# Substitutions in a minibinder against an XRE family transcriptional regulator

The target was an XRE family transcriptional regulator from Bacteroidota.

Target sequence: MKKYEMIVERTATGYSAYNEGEGAYTVGTSFEELKANMVEVLNLALSDTGRTVGIGDVKITYDLKSFFDAYKVINAAALAKRLGMTQSLLSQYVSGNKKPSPTQTRRILEGVRAVGRELAEMDFAF

Starting binder sequence: GETEYLDVKIPRDELEELLGVRLSSPSELSPKKHQRVAEKLVSAFPDYYILMVPPKEKSEDEDIFEFRLKVTPR

The predicted pose of the binder on its target:
Amino acid sequence: MKKYEMIVERTATGYSAYNEGEGAYTVGTSFEELKANMVEVLNLALSDTGRTVGIGDVKITYDLKSFFDAYKVINAAALAKRLGMTQSLLSQYVSGNKKPSPTQTRRILEGVRAVGRELAEMDFAF
Amino acid sequence: GETEYLDVKIPRDELEELLGVRLSSPSELSPKKHQRVAEKLVSAFPDYYILMVPPKEKSEDEDIFEFRLKVTPR
């Protein structure tokens, strides 16, 4: 069973996705839009092969560096402490020196999202 | 709206001028350099969703870069 790896980056305007093997590149302003476009660009790349792929044939790999670059206000060392993860380990994941498992990637990115939710829910008067 | 596929042929010198870099032949593009070409071409059309892949076969003319695009209006 062949899966097509799409490396997803957080960008200033949304997301990008790239499959190195097929040379397929696309973008999306939301993650739902990106998912649809990833499937479509892979099928475009495979159009003369007789192969058709769906979302179940896609392996998503997140470029963690791009997410922290887009949100520099979030200190990676402080996030690591919040997650119960060593600063060194998170730094290695972010730099690409060590590849996190899908579970670790979800944990890290859910942590980033949790910070965002807390900020959005702050109560103050203007 | 309707979805259309475009096969685009760009002379090497015109693509180099557009991108501000020297390019090798189409057959010698690294995956990273191909990604950079794709990023620049997609950014030139901000009013469209663009899907971009390289051609399956290299051009018979080594001075011509070919790309296959799907362009969908926003």

All structures and outcomes described here were predicted by computation, and none was measured in an experiment.

## Mutant 1

Gln35Phe and Pro54Arg together reduced predicted binding, so the starting binder remained the working design. Gln35, on the binder's second helix, had rested against target Tyr18 and Tyr25, and the loop residue Pro54 against target Gly23. The mutant could not be placed reliably on the target, leaving the cause unclear.

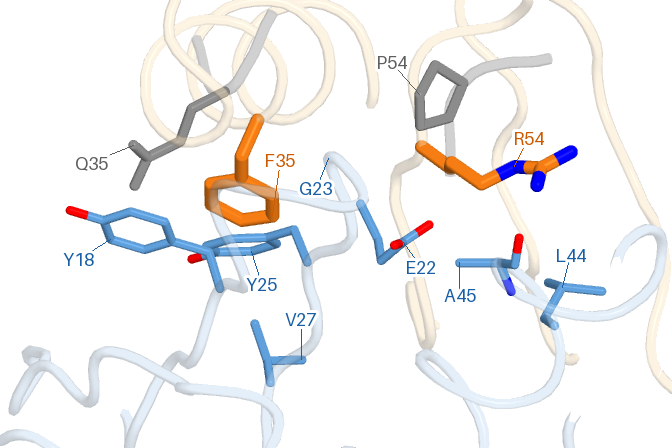
Gln35Phe and Pro54Arg, with old side chains gray, new ones orange and target residues blue, including Tyr18, Gly23 and Tyr25. Dashes in these pictures mark polar contacts in a single prediction; the text goes by what most predictions agree on, which may be fewer bonds.

## Mutant 2

With Tyr49Phe and Arg68His, predicted binding was essentially unchanged, and neither was kept. On the binder's second strand, Phe49 still lay against target Glu33 but lacked the hydroxyl needed for tyrosine's hydrogen bond. On the third strand, His68 gave up only glancing contacts with target Leu44 and Ser47. These interactions seemed to contribute little.

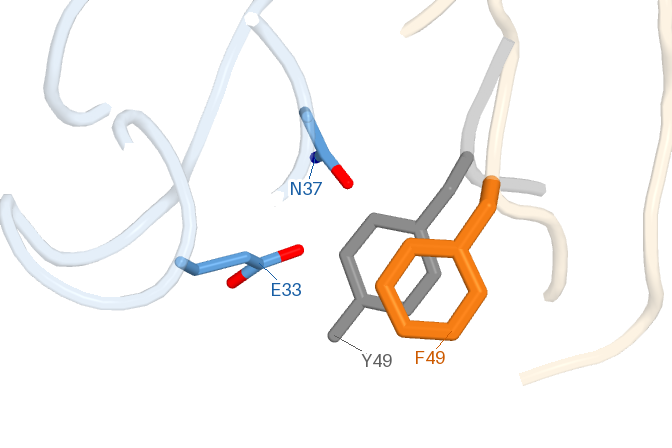
Tyr49Phe beside target Glu33 and Asn37.

## Mutant 3

Leu51Ser with Met52Asp left predicted binding about level and was not adopted. In the binder's second strand, Leu51 had nestled against target Asn37, Glu40 and Val41, while Met52 paired its backbone with target Tyr25. Neither polar replacement held a steady contact. The binder docked differently, so the result did not show that the original contacts were dispensable.

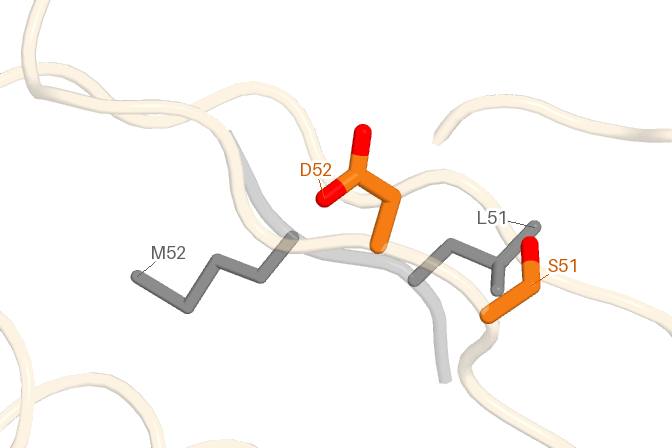
Leu51Ser and Met52Asp, with the old binder superposed on the new pose and no target residue near enough to draw.

## Mutant 4

The combination of Pro31Tyr, Val53Leu and Pro54Gln was predicted to bind more weakly. Pro31, in the second helix, had touched target Glu20; Val53, in the second strand, target Ala24, Leu44 and Ala45; and Pro54, target Gly23. Larger side chains may have crowded these sites, but there was no dependable model of the complex to confirm it.

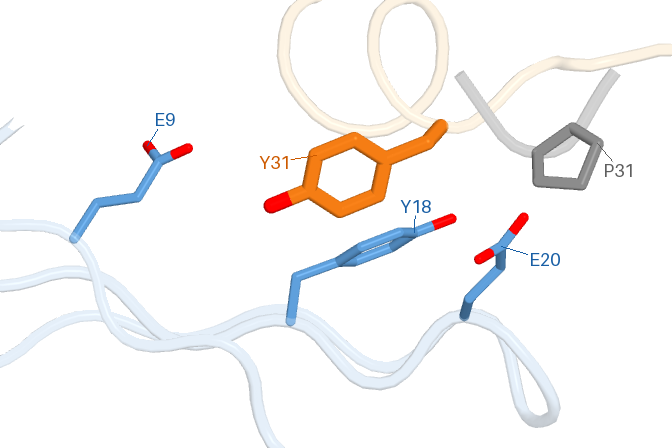
Pro31Tyr overlaid on the earlier pose, near target Glu9, Tyr18 and Glu20.

## Mutant 5

Predicted binding was weaker with Tyr5Glu, Glu39Met and Ile50Glu. The binder's loop residue Tyr5 had contacted target Leu44, and its helical Glu39 had lain on target Tyr25, close to the like charge of target Glu9. Ile50 had made a backbone hydrogen bond to target Thr26. The mutant's docking was uncertain, and no single substitution could be blamed.

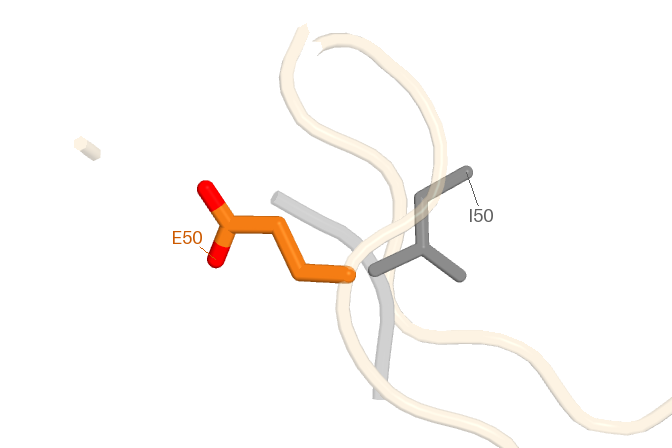
Ile50Glu, with no target residue close enough to show.

## Mutant 6

Met52Trp, Pro54Thr and Lys70His were jointly predicted to impair binding. Lys70, on the binder's third strand, had formed a salt bridge with target Glu40, which a shorter, mostly neutral histidine would probably not preserve. Met52 and Pro54 had met target Tyr25 and Gly23, respectively. No trustworthy arrangement emerged to show the new contacts.

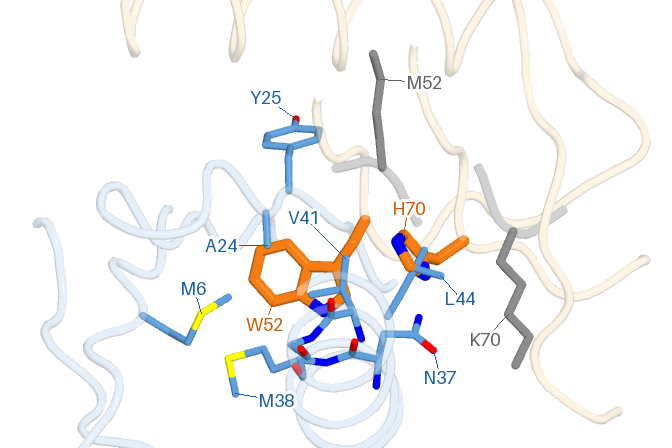
Met52Trp and Lys70His overlaid on the earlier pose, with target residues including Tyr25, Val41 and Leu44.

## Mutant 7

Ala38Arg with Leu69Phe also weakened predicted binding. The binder's helical Ala38 had sat against target Tyr25, whereas Leu69, on the third strand, had no lasting contact. A long, charged arginine may have fitted poorly there, or phenylalanine may have disturbed the binder's fold. The modelled complex was too uncertain to decide.

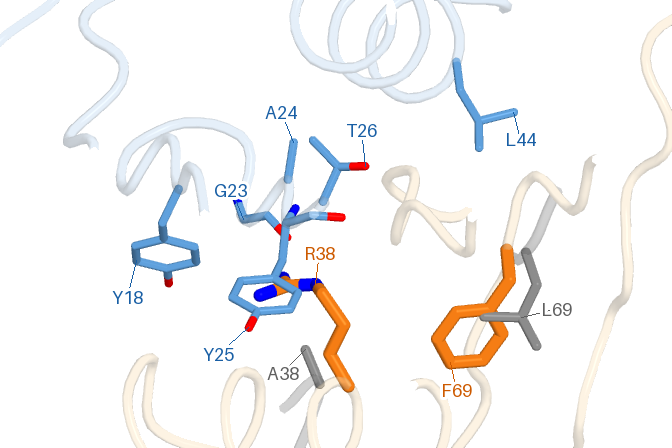
Ala38Arg and Leu69Phe overlaid on the earlier pose, with target residues including Tyr18, Tyr25 and Thr26.

## Mutant 8

Leu51Tyr and Leu69Tyr lowered predicted binding. Of these binder strand positions, only 51 had engaged the target, at the helix bearing Asn37, Glu40 and Val41. The mutant found no convincing placement, so the effect of a ring at the interface could not be separated from that of a ring at 69.

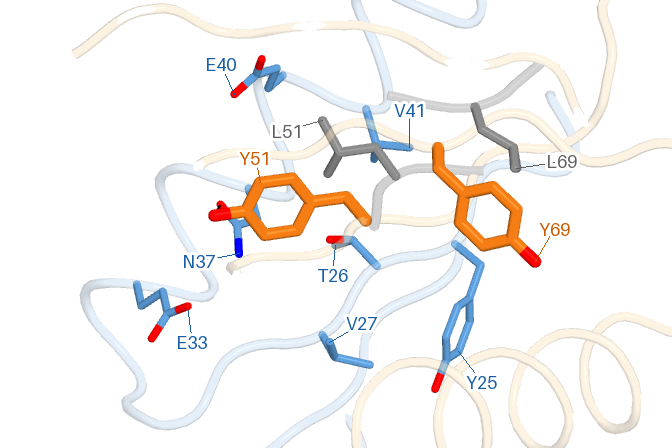
Leu51Tyr and Leu69Tyr, with target residues including Asn37, Glu40 and Val41.

## Mutant 9

Pro31Ala, Ala38Lys and Lys70Met made little difference to predicted binding and were not retained. The original residues had contacted target Glu20, Tyr25 and Glu40, respectively, and methionine could not replace lysine's salt bridge. With the mutant's position on the target unresolved, this was weak evidence that the substitutions were tolerated.

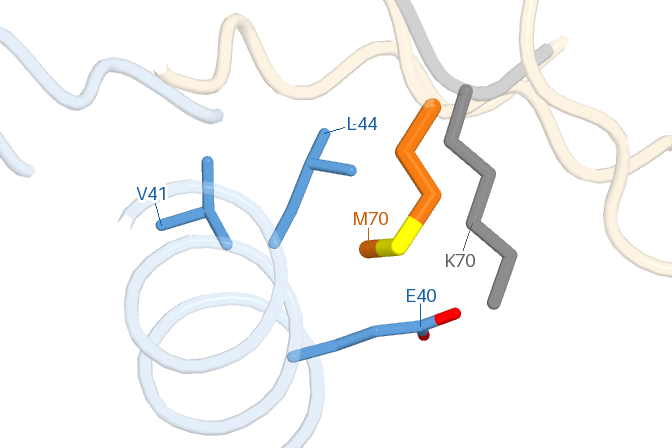
Lys70Met overlaid on the earlier pose, near target Glu40, Val41 and Leu44.

## Mutant 10

His34Arg and Tyr49His greatly improved predicted binding, and this mutant became the working design. On the binder's helix, His34 had only grazed target Gly23, but Arg34 lay against target Tyr25, an aromatic partner well suited to arginine's flat, charged end. His49 stayed against target Glu33 and now hydrogen-bonded to target Asn37 instead.

Elsewhere, binder Pro31 reached target Tyr18, and binder Gln35 gained contact with target Ser16 and a hydrogen bond to the target Thr26 backbone, while binder Ala38 eased away from target Tyr25. Better seating of the helix was a plausible explanation, although neither substitution was tested alone.

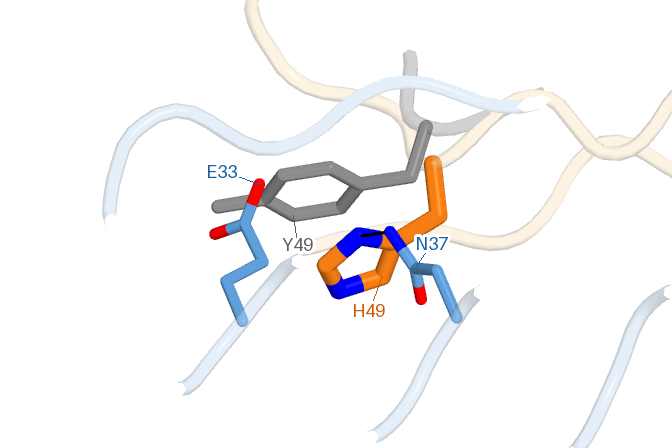
Tyr49His beside target Glu33 and Asn37.

## Mutant 11

Adding Gln35Ala, His49Arg and Pro54Leu left predicted binding much the same, so the working design stood. In a shifted pose, Ala35 still touched target Tyr18 and Tyr25 but lost the hydrogen bonds to target Ser16 and Thr26, and Leu54 came away from target Gly23. Arg49 traded histidine's contacts for a salt bridge with target Glu40, which may have compensated.

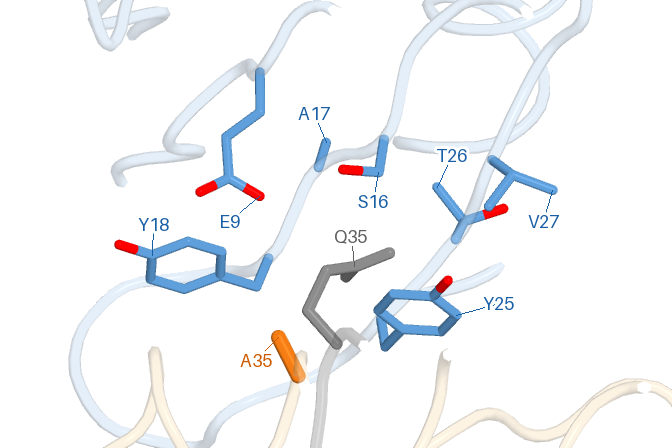
Gln35Ala among target residues including Ser16, Tyr18, Tyr25 and Thr26.

## Mutant 12

With just His49Arg and Pro54Leu, predicted binding was far weaker. Arg49 kept the contacts with target Glu33 and Asn37 but made no bridge to target Glu40, and Leu54 found no stable partner. As the binder shifted, its Gln35, Glu39 and Val42 lost interactions with target Thr26, Ser16 and Val27, respectively. Only Ala35 distinguished mutant 11 from this one, suggesting that a small residue there accommodated the other two substitutions.

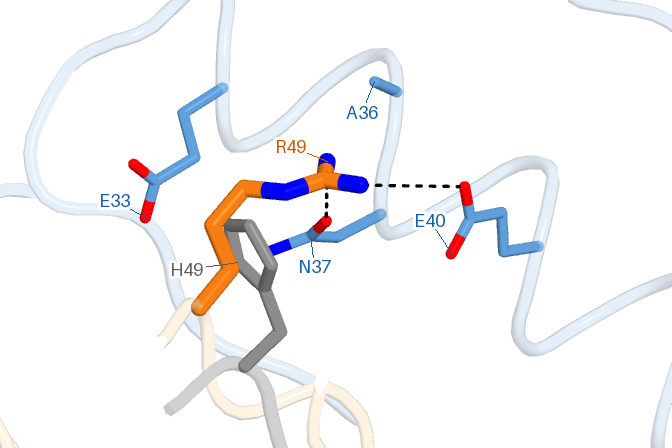
His49Arg near target Glu33, Ala36, Asn37 and Glu40.

## Mutant 13

Lys32Leu, Glu39Asp and Leu51Lys sharply reduced predicted binding. The binder's helix lost both the Lys32 salt bridge to target Asp63 and the Glu39 hydrogen bond to target Ser16. Lys51 left the patch around target Val41 and Leu44, where burying a charge would probably be costly. The binder adopted another orientation, with Leu32 against target Leu44 and Ser47.

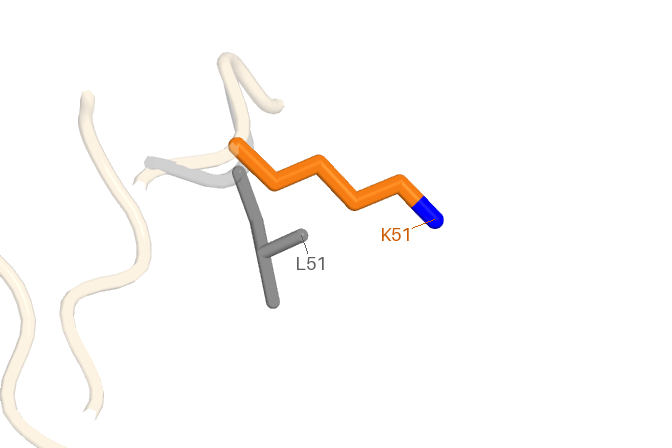
Leu51Lys, with the old binder superposed on the new pose and no target residue within drawing range.

## Mutant 14

The mutant carrying Arg34Phe and Lys70Asn was predicted to bind much more weakly. Phe34 still met target Tyr25 and added target Gly23, but Asn70 lost lysine's salt bridge to target Glu40 and its contact with target Leu44. The bridges from binder Lys32 and Arg36 to target Asp63 and Glu9 also disappeared. Removing positive charge may have been costly against this acidic surface.

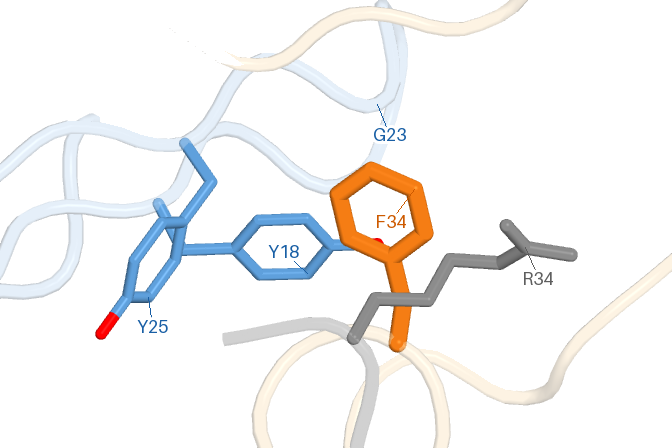
Arg34Phe beside target Tyr18, Gly23 and Tyr25.

## Mutant 15

Gln35Ala, His49Glu and Pro54Leu were predicted to impair binding severely. The pose shifted, with Ala35 on target Tyr18 and Tyr25 and Leu54 against target Ala24, Val41, Leu44 and Ala45, while Glu49 held no steady contact. The only difference from mutant 11 was glutamate in place of arginine at 49, so repulsion from target Glu33 and Glu40 was a likely cause.

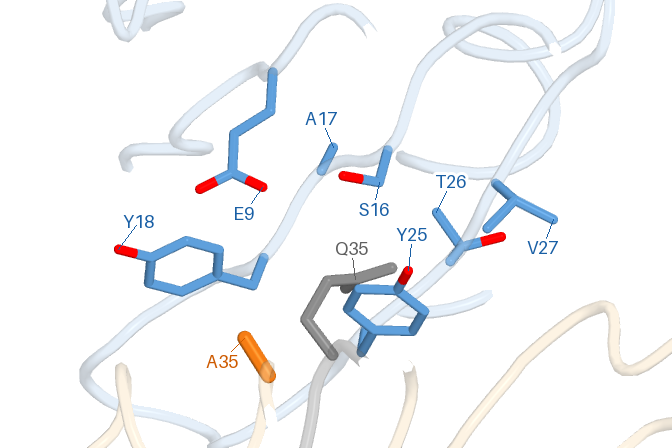
Gln35Ala with target residues including Ser16, Tyr18 and Tyr25.

## Mutant 16

Tyr5Glu and Lys56Pro, both in binder loops, made predicted binding much weaker. Residue 5 only skimmed target Leu44 before and after, and residue 56 had no stable contact in either form. Elsewhere, binder His49 and Arg74 lost hydrogen bonds to target Asn37 and Thr29. The local contacts did not explain so large an effect, though added net negative charge may have contributed.

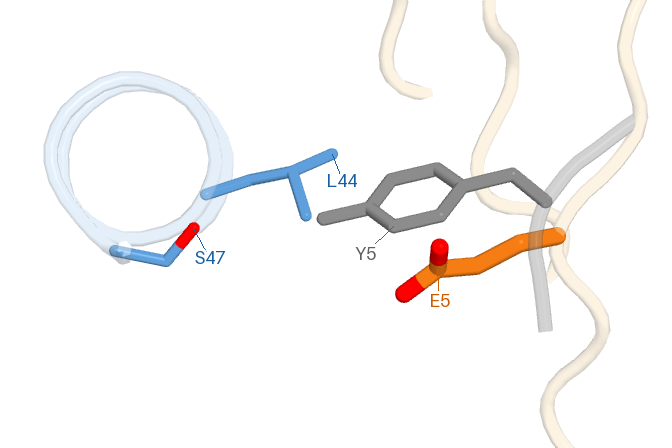
Tyr5Glu near target Leu44 and Ser47.

## Mutant 17

After Arg36Lys and Leu51Tyr, predicted binding was about unchanged, and the pair was not carried forward. Lys36 dropped the salt bridge to target Glu9, but binder Lys32 picked it up. Tyr51 preserved leucine's contacts with target Asn37, Glu40, Val41 and Leu44 and added a hydrogen bond to that asparagine. In this background, the site apparently had room for a ring.

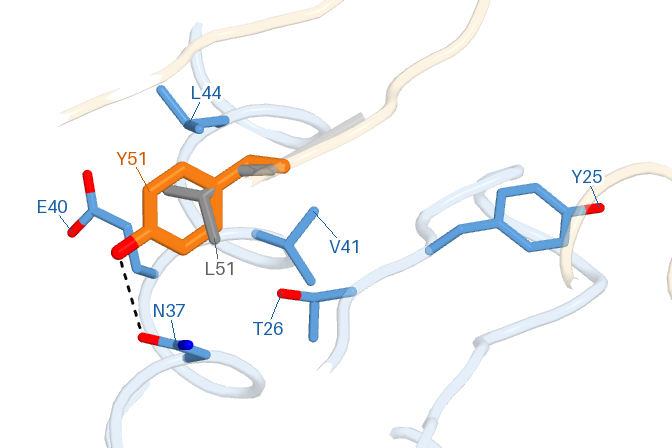
Leu51Tyr among target residues including Asn37, Glu40, Val41 and Leu44.

## Mutant 18

With Ser27Lys, Ala38Leu and Pro54Leu, the binder was predicted to bind more tightly, and all three entered the working design. Where Ala38 had scarcely reached target Tyr25, Leu38 spread across target Tyr25, Thr26 and Val27. Leu54 stayed against target Gly23 and formed a backbone hydrogen bond with it, perhaps because leucine has the amide hydrogen that proline lacks. Loop residue 27 made no steady contact either way.

These gains seemingly outweighed the loss of binder His49's contacts with target Glu33 and Asn37 and of binder Ile50's bond to target Thr26, but the individual contributions were not separated.

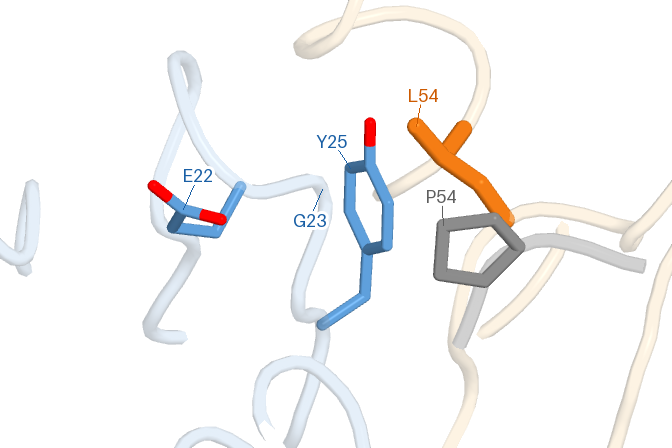
Pro54Leu beside target Glu22, Gly23 and Tyr25.

## Mutant 19

Pro31Asn with Lys32Tyr greatly reduced predicted binding. Asn31 stayed against target Glu20 and hydrogen-bonded to target Tyr25, but lost proline's contact with target Tyr18. Tyr32 could not maintain the salt bridge to target Asp63. Binder Gln35 and Glu39 also lost their hydrogen bonds to target Ser16, suggesting that the disturbance spread along the helix.

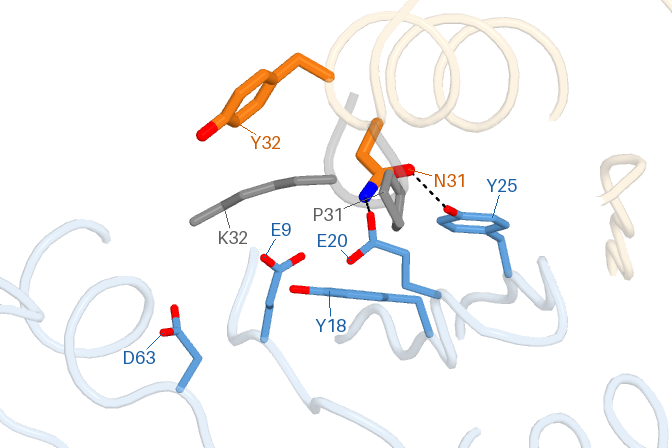
Pro31Asn and Lys32Tyr near target Glu9, Tyr18, Glu20, Tyr25 and Asp63.

## The final design and what the target wants

The best design was mutant 18, carrying Ser27Lys, His34Arg, Ala38Leu, Tyr49His and Pro54Leu. Its predicted binding was far stronger than the starting binder's, and its interface was modelled with confidence.

Final binder sequence: GETEYLDVKIPRDELEELLGVRLSSPKELSPKKRQRVLEKLVSAFPDYHILMVLPKEKSEDEDIFEFRLKVTPR

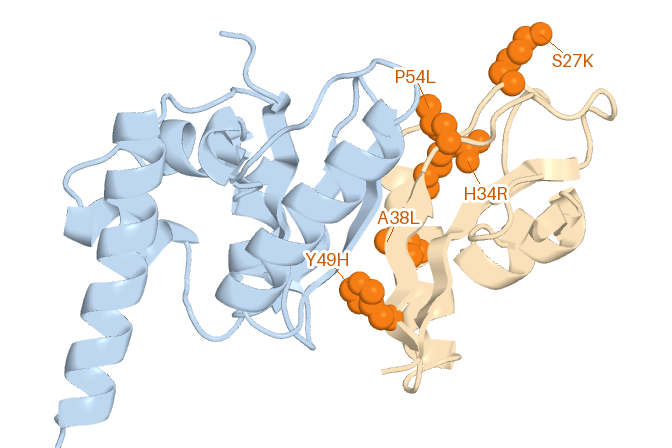
The whole final complex, with the target pale blue, the binder pale orange and side chains that differ from the start as orange spheres.

The predictions favored a binder helix covering target Tyr18, Tyr25 and Val27, with proline at 31, arginine at 34 and aliphatic side chains at 38 and 42. Binder Gln35 and Glu39 supplied hydrogen bonds to target Ser16, although alanine could serve at 35 in one background. Basic residues at binder positions 32, 36 and 70 paired with target Asp63, Glu9 and Glu40, respectively.

Along the binder's second strand and the following loop, the models favored hydrophobic side chains at 51 and 53 against the target helix from Asn37 to Ala45, and backbone hydrogen bonds from 52 and 54 to target Tyr25 and Gly23. Leucine at 54 made that bond in only one of the combinations tried.

The predictions argued most directly against glutamate at binder position 49. More tentatively, because the substitutions came in groups, they disfavored removing the lysines at 32 and 70, replacing Pro31, or putting a charge at 38 or 51.